Mutating a Helical Minibinder Against Phosphoglycolate Phosphatase

A leucine, one of an adjacent pair on a helix, lends a hydrophobic note to an otherwise largely polar site on phosphoglycolate phosphatase from an unclassified member of the Bdellovibrionales. The target sequence used here may represent just one domain of that enzyme.

Target sequence: MKRFAHWVFDLDGTVLDSSRFYELTLKEILPEFGITPGKEEINRAYKYFNPDDYFATFGFDAAKIKYAVQRLVAKNMEYADQIPAYEGIENLLVYLIDRDVEVTAWTGRELLSATKILDSTGLRKHFKTCVGRTCVTKNKPHPDGLLKILSDFNRHSDDVVMIGDHEYDMRGAQAAKVTGISVNWEGRVKPHVQSLAAHHFDKVAELHRWATNIYG

Starting minibinder, 68 residues: MLSKKRIKEIFKENLDTFEYAMEEVDKELEKAWKNGDDERFIEIFIDNVEELFNSFYALLKKEEKKEE

The two are predicted to dock like this:
Amino acid sequence: MKRFAHWVFDLDGTVLDSSRFYELTLKEILPEFGITPGKEEINRAYKYFNPDDYFATFGFDAAKIKYAVQRLVAKNMEYADQIPAYEGIENLLVYLIDRDVEVTAWTGRELLSATKILDSTGLRKHFKTCVGRTCVTKNKPHPDGLLKILSDFNRHSDDVVMIGDHEYDMRGAQAAKVTGISVNWEGRVKPHVQSLAAHHFDKVAELHRWATNIYG
Amino acid sequence: MLSKKRIKEIFKENLDTFEYAMEEVDKELEKAWKNGDDERFIEIFIDNVEELFNSFYALLKKEEKKEE
């Protein structure tokens, strides 16, 4: 089995059990723009990964999109100390670090709220760095954030694995020539995402067992 | 309703978190500076200063709600 020196983790949906808080955030900010947050409006957010694209679906112009994203970011910070990690994730991170595997994060979330969540969950110490949406010009599925991690750590793409739950994680990994692993803790991940990944796991324990088969 | 003392406390409570995040931003500013990429330097600076301000303000508003 291939021995990767460096694991890159997505946060929301992979490390952080955050979907409920994202839905709460939308339920609170959409009315500020005269939009009633029904099921359709909330579920649309799972399709439109980039918040700019999401708000554009309501016909907002560029200035209104910018303001809506600022409101989203502020609300994300308000909830940051309440977002939990998925059960078993810290044990996996500790296991990898004990085997001298580098652990970093690449998230579509803005950096400050991502960092606050990692601090509040006690996970920040496990991540050598976190690359957030605000660290790069081009977000997922563009590989910019992953290429930044490769460059900063002097890694060949063959030595790195990307762990994520979204199509954009897998497409970003492919574009950077990094092995992608898709995860599906909540059963939301569509089959086509799994087809983009080299490996797929439905439970944190399965991913951890896969790691123990590699590193002992 | 939030006192000056409480505002200062919230700032200090979050200082390590903000510093951790800003170290990554500083790396990107240094790269843009070194490359002579003025447009990217300004973009990084403005975007992250805006985020820092909005995030701190959100934390103050959250605390204000608790005291009401």
């Amino acid at each position: 089995m291939k021995r990767f020196a460096h694991w890159v983790f997505d946060l929301d949906g992979t490390v952080l059990d955050s979907s409920r808080f994202y839905e709460l955030t939308l339920k609170e900010i959409l009315p500020e723009f005269g939009i009633t947050p029904g099921k359709e409006e909330i579920n649309r957010a799972y399709k439109y990964f980039n918040p700019d694209d999401y708000f554009a679906t309501f016909g907002f112009d560029a200035a209104k999109i910018k303001y809506a994203v600022q409101r989203l970011v502020a609300k994300n910070m308000e909830y940051a100390d309440q977002i939990p990690a998925y059960e078993g994730i810290e044990n996996l991170l500790v296991y990898l670090i004990d085997r001298d595997v580098e652990v970093t994060a690449w998230t579509g979330r803005e950096l400050l709220s991502a960092t606050k969540i990692l601090d509040s969950t006690g996970l920040r110490k496990h991540f050598k760095t976190c690359v957030g949406r605000t660290c790069v010009t081009k977000n997922k599925p563009h590989p910019d954030g992953l290429l930044k991690i490769l460059s900063d750590f002097n890694r060949h793409s063959d030595d790195v694995v990307m762990i994520g739950d979204h199509e954009y994680d897998m497409r970003g990994a492919q574009a950077a020539k990094v092995t992608g692993i898709s995860v599906n803790w909540e059963g939301r991940v569509k089959p086509h995402v799994q087809s983009l990944a080299a490996h797929h796991f439905d439970k944190v324990a399965e991913l951890h067992r896969w790691a123990t088969n590699i590193y002992g | 309703m939030l006192s000056k003392k409480r505002i200062k406390e919230i700032f200090k409570e979050n200082l390590d978190t903000f510093e951790y995040a800003m170290e990554e931003v500083d790396k990107e500013l240094e790269k843009a500076w070194k490359n002579g990429d003025d447009e990217r330097f300004i973009e990084i600076f403005i975007d992250n200063v805006e985020e820092l301000f909005n995030s701190f303000y959100a934390l103050l508003k959250k605390e204000e709600k608790k005291e009401e």

All structures and binding effects described here were computed, and none should be taken as an experimental result. A script chose the mutations, and each trial was built on and compared with the best design so far, called the reference. The first reference was the starting minibinder, which could not be placed reliably on the target.

Trial 1. Lysine in place of Leu59, in the binder's second helix, was predicted to diminish binding. The mutation exchanged a hydrophobic side chain for a flexible, charged one. Neither version had a dependable position on the target, so no particular contact could be blamed, and the starting design remained the reference.

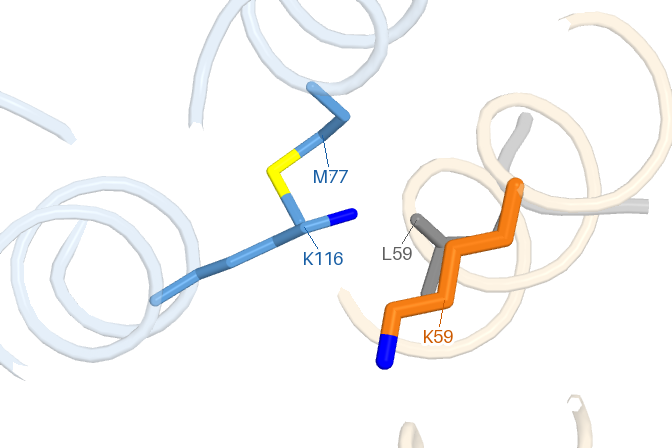
Lysine in place of binder Leu59 is shown with target Met77 and Lys116, with the old side chain in gray, the new one in orange and the target's residues in blue. Only one of the repeated predictions is pictured each time, with dashes for its possible hydrogen bonds; the text counts only contacts that most of the models share.

Trial 2. With glycine in place of Ala21, in the first helix, the design was a poorer predicted binder. Its placement was still uncertain, leaving no contacts to interpret. Glycine generally favors a helix less than alanine does, which may have contributed. Alanine was kept.

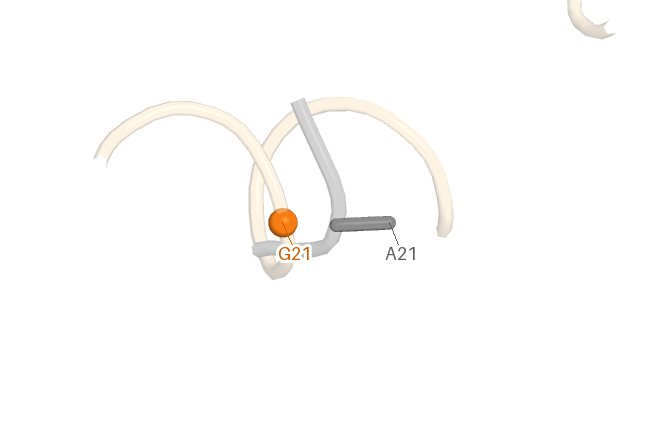
Glycine in place of binder Ala21 is shown with the old binder laid onto the new pose and no target residue close enough to be drawn.

Trial 3. Lysine in place of Tyr20, also in the first helix, was predicted to destabilize the complex. A broad aromatic ring gave way to a slender cationic chain, but without a trustworthy binding mode the cost could not be traced to the interface. The mutation was discarded.

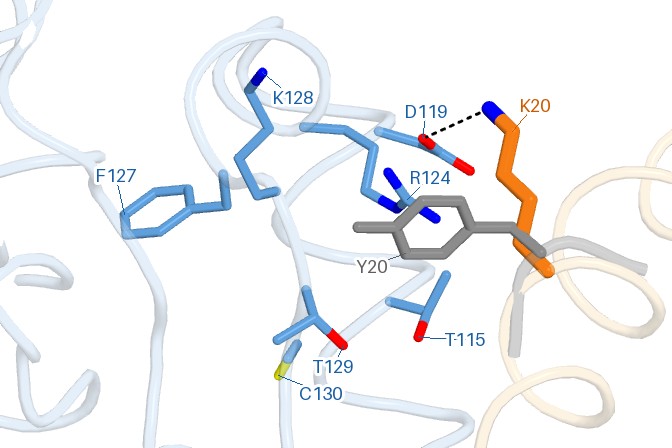
Lysine in place of binder Tyr20 is shown with target residues including Thr115, Asp119 and Arg124.

Trial 4. Methionine in place of Asn54, in the second helix, left predicted binding about the same. Although the new side chain was longer and less polar, the binder still found no well-defined position. The reference did not change.

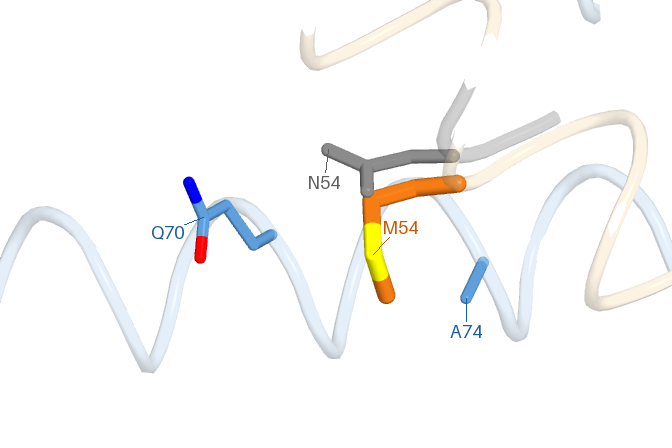
Methionine in place of binder Asn54 is shown with target Gln70 and Ala74.

Trial 5. Glutamate in place of Lys61, farther along the second helix, made little difference to predicted binding. The charge reversal left the arrangement of the two proteins as uncertain as before, and it was not carried forward.

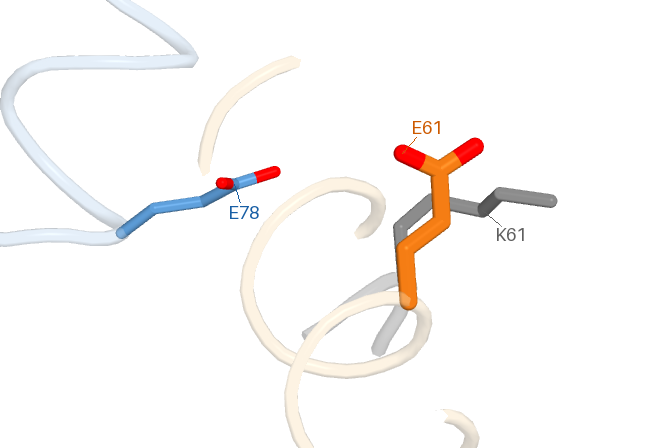
Glutamate in place of binder Lys61 is shown with target Glu78.

Trial 6. Isoleucine in place of Glu24, in the first helix, was predicted to boost binding greatly. The binder now took up a well-defined position, with Ile24 resting against target Leu111. A glutamate pressed against a leucine would have to shed water without finding a polar partner, whereas isoleucine gains from being buried there. That difference probably helped the binder settle onto the site. This design became the reference.

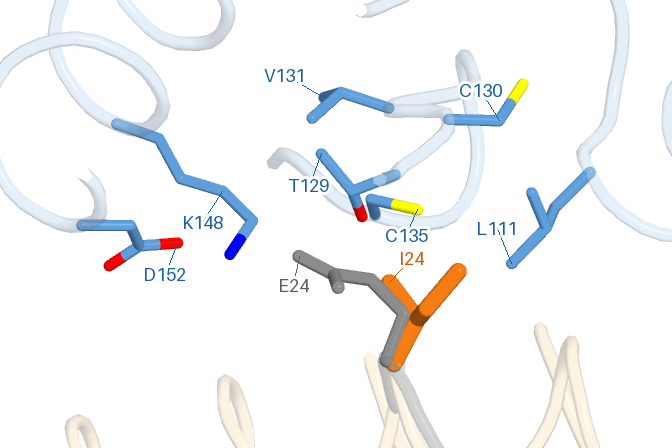
Isoleucine in place of binder Glu24 is shown with target residues including Leu111, Cys135 and Lys148.

Trial 7. Valine in place of Thr17, in the first helix, together with aspartate in place of Glu63, in the second, gave a poorer predicted binder. Thr17 had lain against target Thr115 and Lys116 and formed a hydrogen bond with Asp119. Valine, similar in shape but lacking the hydroxyl, touched all three and lost the hydrogen bond. Position 63 had no steady target contact in either form.

Elsewhere, binder Asp16 came close to the like-charged Asp119, and binder Glu43 left target Thr137. Binder Arg40 gave up a salt bridge with target Asp144, gaining instead a hydrogen bond to the backbone of Cys135 and contact with Val136. The missing hydroxyl was a plausible cause of the decline, but the two mutations were not tested separately. Neither was kept.

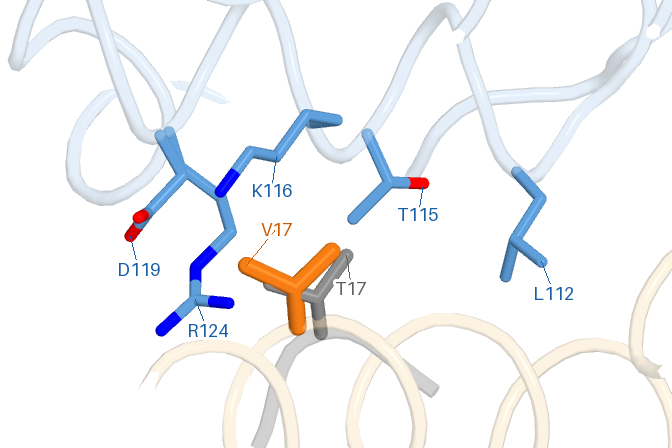
Valine in place of binder Thr17 is shown with target residues including Thr115, Lys116 and Asp119.

Trial 8. Lysine in place of Glu43, in the second helix, was predicted to stabilize the complex by a large margin. Both side chains lay against Thr137 in a target loop, so the contacts alone did not explain the gain. One possibility was a broader electrostatic effect, since a positive charge might be more welcome than a negative one in the neighborhood of target Asp144. Lys43 joined Ile24 in the reference.

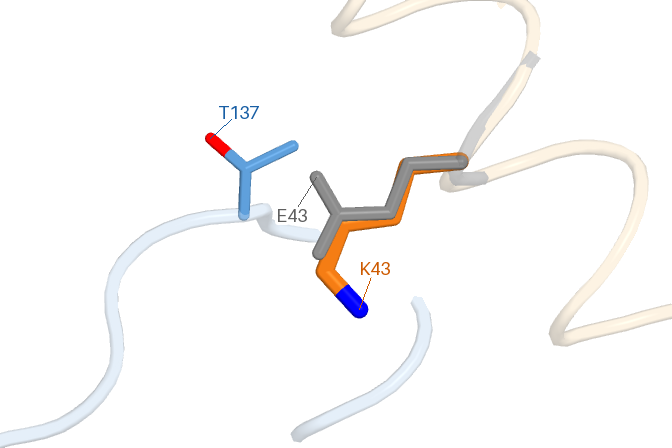
Lysine in place of binder Glu43 is shown with target Thr137.

Trial 9. Glycine in place of Ala21, tried this time on the updated reference, was predicted to diminish binding sharply. The alanine methyl group had nestled against target Leu111 and Leu112. Glycine only grazed them, and the neighboring binder residue Met22 lost its contact with Leu112. The mutation probably left a gap over the leucine pair and may also have loosened the first helix. The direction agreed with trial 2, and alanine again stayed.

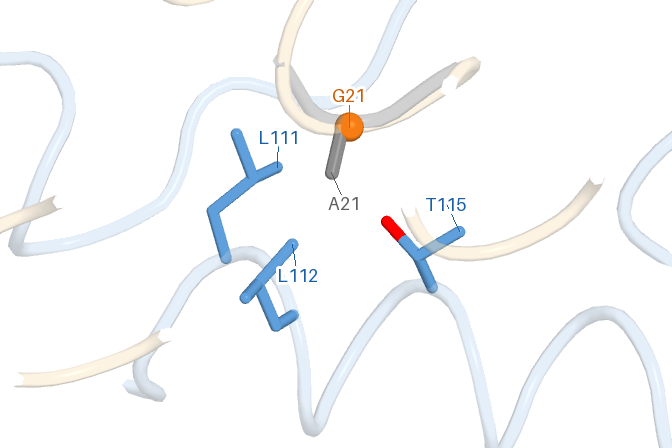
Glycine in place of binder Ala21 is shown with target Leu111, Leu112 and Thr115.

Trial 10. Glutamate in place of Lys61, also revisited on the updated reference, neither boosted nor diminished predicted binding appreciably. With the binder now in a defined position, neither side chain was seen to engage the target steadily, which probably explained the indifference to charge. The reference kept its lysine.

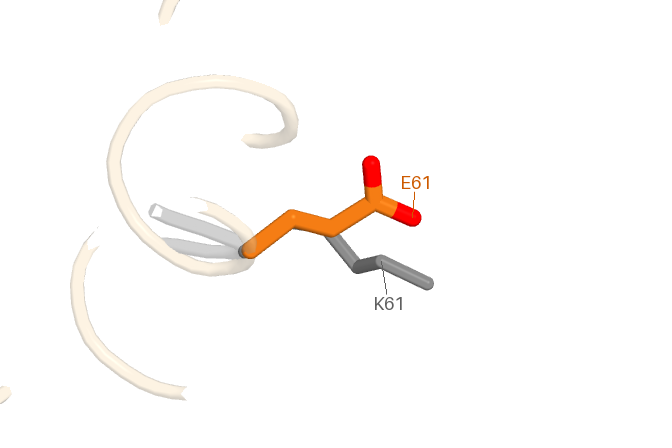
Glutamate in place of binder Lys61 is shown with no target residue close enough to be drawn.

Trial 11. Phenylalanine in place of Asn48 and methionine in place of Asn54, both in the second helix, produced a better predicted binder. Asn48 had formed a hydrogen bond with the backbone of target Thr134, and Phe48 replaced this with close contact against the same residue. Asn54 had only brushed target Gln70, Val73 and Ala74, whereas Met54 settled against Gln70. Binder Glu51 also gained contact with Thr134, while binder Thr17 and Met22 lay less closely against target Asp119 and Leu112, respectively.

The larger nonpolar side chains may have covered enough surface to outweigh the lost hydrogen bond. Neither could be credited alone, because Phe48 had no separate trial and Met54 had been tried singly only before the binder had a reliable position. Both entered the reference.

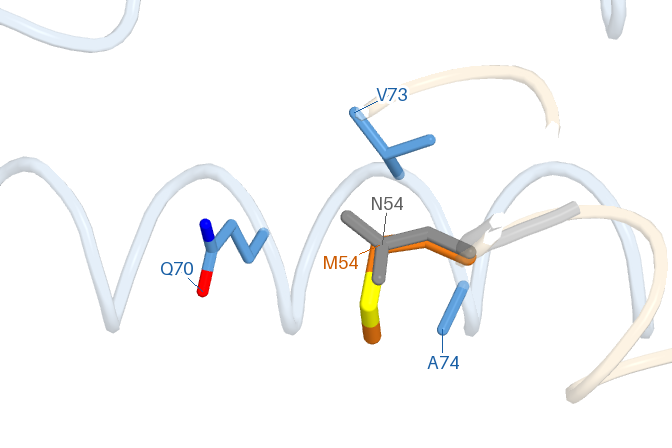
Methionine in place of binder Asn54 is shown with target Gln70, Val73 and Ala74.

Trial 12. Methionine in place of Glu51, in the second helix, was predicted to destabilize the complex severely. Besides touching target Glu110, Leu112 and Thr134, Glu51 had made hydrogen bonds to Thr134 and to the backbone of Leu111 and Leu112. Methionine touched all four residues but made none of these bonds, and binder Phe48 lost its contact with Thr134.

Backbone amide groups near the start of a helix often lack partners, and a carboxylate is well suited to satisfy them. Covering such groups with a nonpolar side chain was the likely source of the penalty. The leucines thus seemed to present two kinds of surface, hydrophobic side chains and a polar backbone. Glu51 was retained.

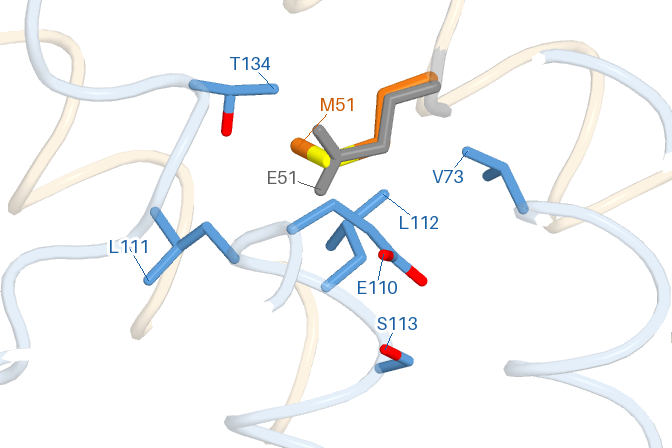
Methionine in place of binder Glu51 is shown with target residues including Glu110, Leu111, Leu112 and Thr134.

Trial 13. With glycine in place of Ala58, in the second helix, predicted binding was essentially unchanged. Alanine had sat against target Ala74 and Met77, while glycine made only glancing contact with Ala74 and Glu78. Binder Lys62 lost a hydrogen bond to the backbone of Glu78, and binder Asp16 approached the like-charged target Asp119. A new contact between binder Met54 and target Val73 may have offered some compensation. This methyl group appeared to matter much less than that of Ala21, but its removal brought no advantage and was not adopted.

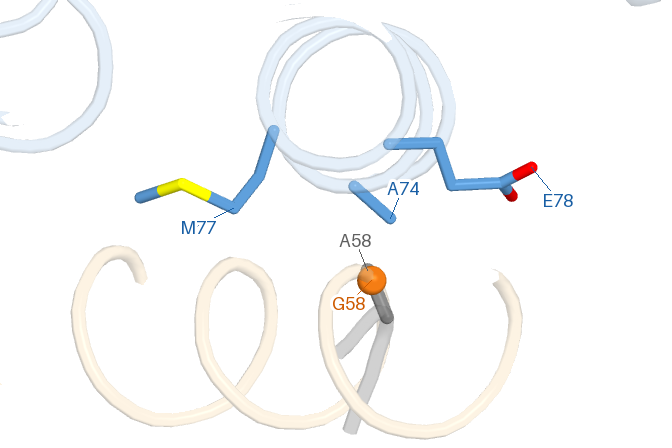
Glycine in place of binder Ala58 is shown with target Ala74, Met77 and Glu78.

Trial 14. Threonine in place of Ile44 and leucine in place of Lys65, both in the second helix, were together predicted to diminish binding. Ile44 had lightly touched target Thr134, Cys135 and Thr137, and threonine skimmed only Thr134. Lys65 had formed a salt bridge with target Glu78 while lying near the like-charged Lys75, whereas leucine made no steady contact. The salt bridge may have been worth more than relief from that repulsion, or threonine may have supported the helix less well. The paired trial could not distinguish these explanations, and both mutations were dropped.

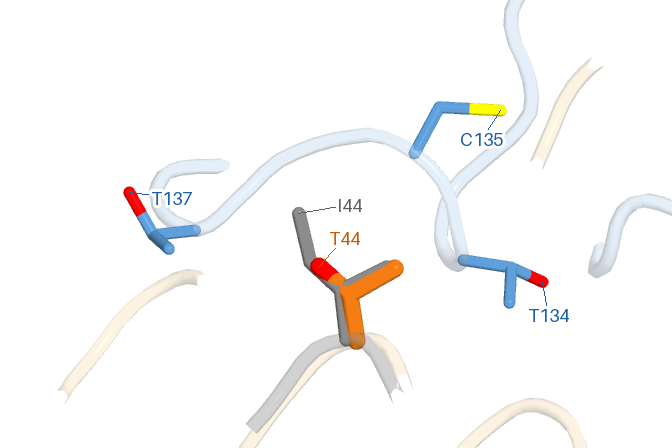
Threonine in place of binder Ile44 is shown with target Thr134, Cys135 and Thr137.

Trial 15. Methionine in place of Leu52, in the second helix, gave a comparable predicted binder. Each side chain rested on target Leu112, suggesting that either of these similarly sized hydrophobic residues could supply the contact. Leucine remained in the reference.

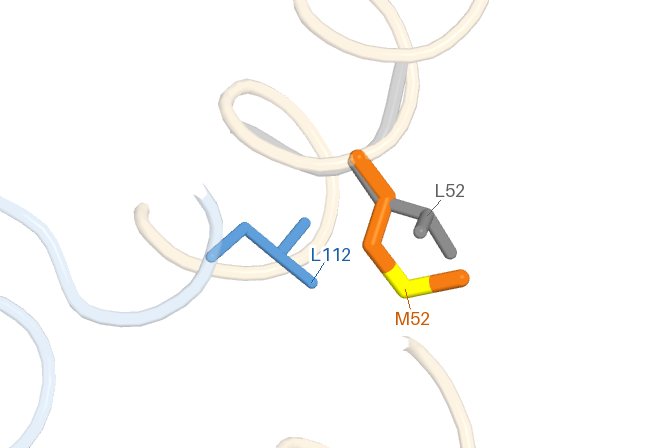
Methionine in place of binder Leu52 is shown with target Leu112.

Trial 16. Glutamate in place of Lys61, now combined with glutamine in place of Glu68 at the binder's C-terminus, had no clear effect on the predicted stability of the complex. Neither position held a steady target contact before or after mutation. The result matched the earlier trials at position 61, and the reference stood.

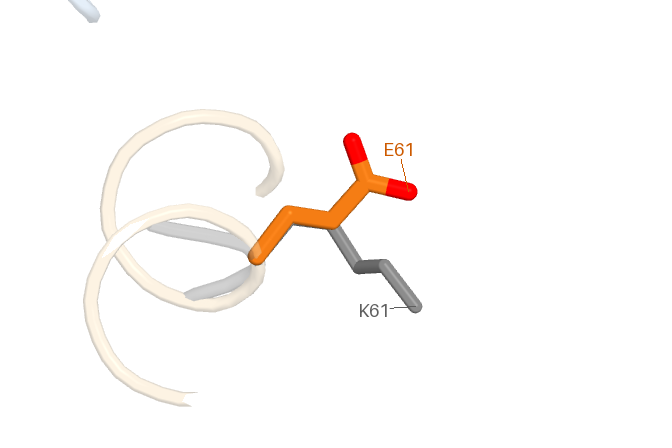
Glutamate in place of binder Lys61 is shown, with no target residue near enough to appear.

Trial 17. Tyrosine in place of Ser55, in the second helix, made the design a much poorer predicted binder. Serine had touched target Met77, and the bulkier ring reached Leu112 and Lys116 as well. Binder Met54 gained contact with target Ala74, but binder Glu50 lost its salt bridge with target Lys66, and binder Leu59 parted from Met77. Losses on both sides of the mutation suggested that the ring had wedged into too small a space and shifted the helix. Serine was kept.

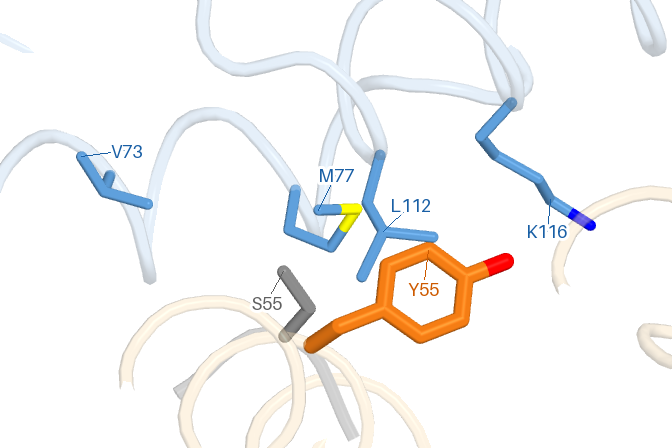
Tyrosine in place of binder Ser55 is shown with target Val73, Met77, Leu112 and Lys116.

The best design overall was the reference established in trial 11, carrying Ile24, Lys43, Phe48 and Met54. It was a far better predicted binder than the starting design, and its interface was modelled with confidence.

Final sequence: MLSKKRIKEIFKENLDTFEYAMEIVDKELEKAWKNGDDERFIKIFIDFVEELFMSFYALLKKEEKKEE

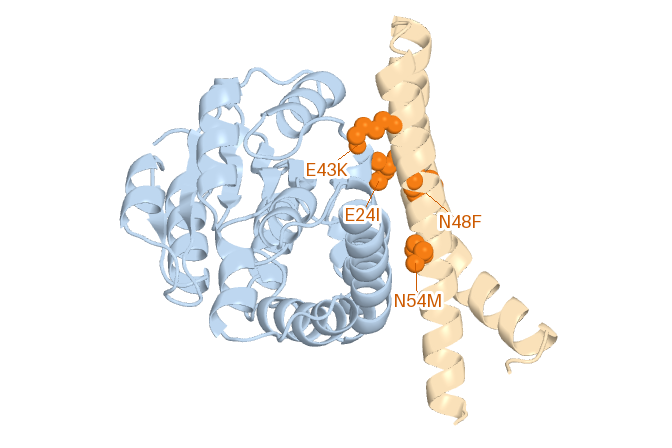
The whole final complex is shown with the target in pale blue, the binder in pale orange and the side chains that differ from the start as orange spheres.

For this target, the predictions favored an interface centered on Leu111 and Leu112. The binder covered their side chains with Phe18, Ala21, Ile24 and Leu52, the last replaceable by methionine, and met their backbone with the carboxylate of Glu51. Near target Met77, a small residue was preferred at binder position 55, with Ala58 and Leu59 extending the contact. Lysine was favored over glutamate at position 43, beside target Thr137, and Phe48 and Met54 were favored as a pair, against target Thr134 and Gln70.

Polar contacts completed the modelled interface, among them the hydrogen bond from binder Thr17 to target Asp119 and salt bridges from binder Arg40, Glu50 and Lys65 to target Asp144, Lys66 and Glu78, respectively. Their individual worth was not isolated. Position 61, by contrast, accepted either charge. The predictions argued most strongly against glutamate at position 24 or 43, glycine at 21, a bulky ring at 55, and a nonpolar replacement for the hydrogen-bonding glutamate at 51.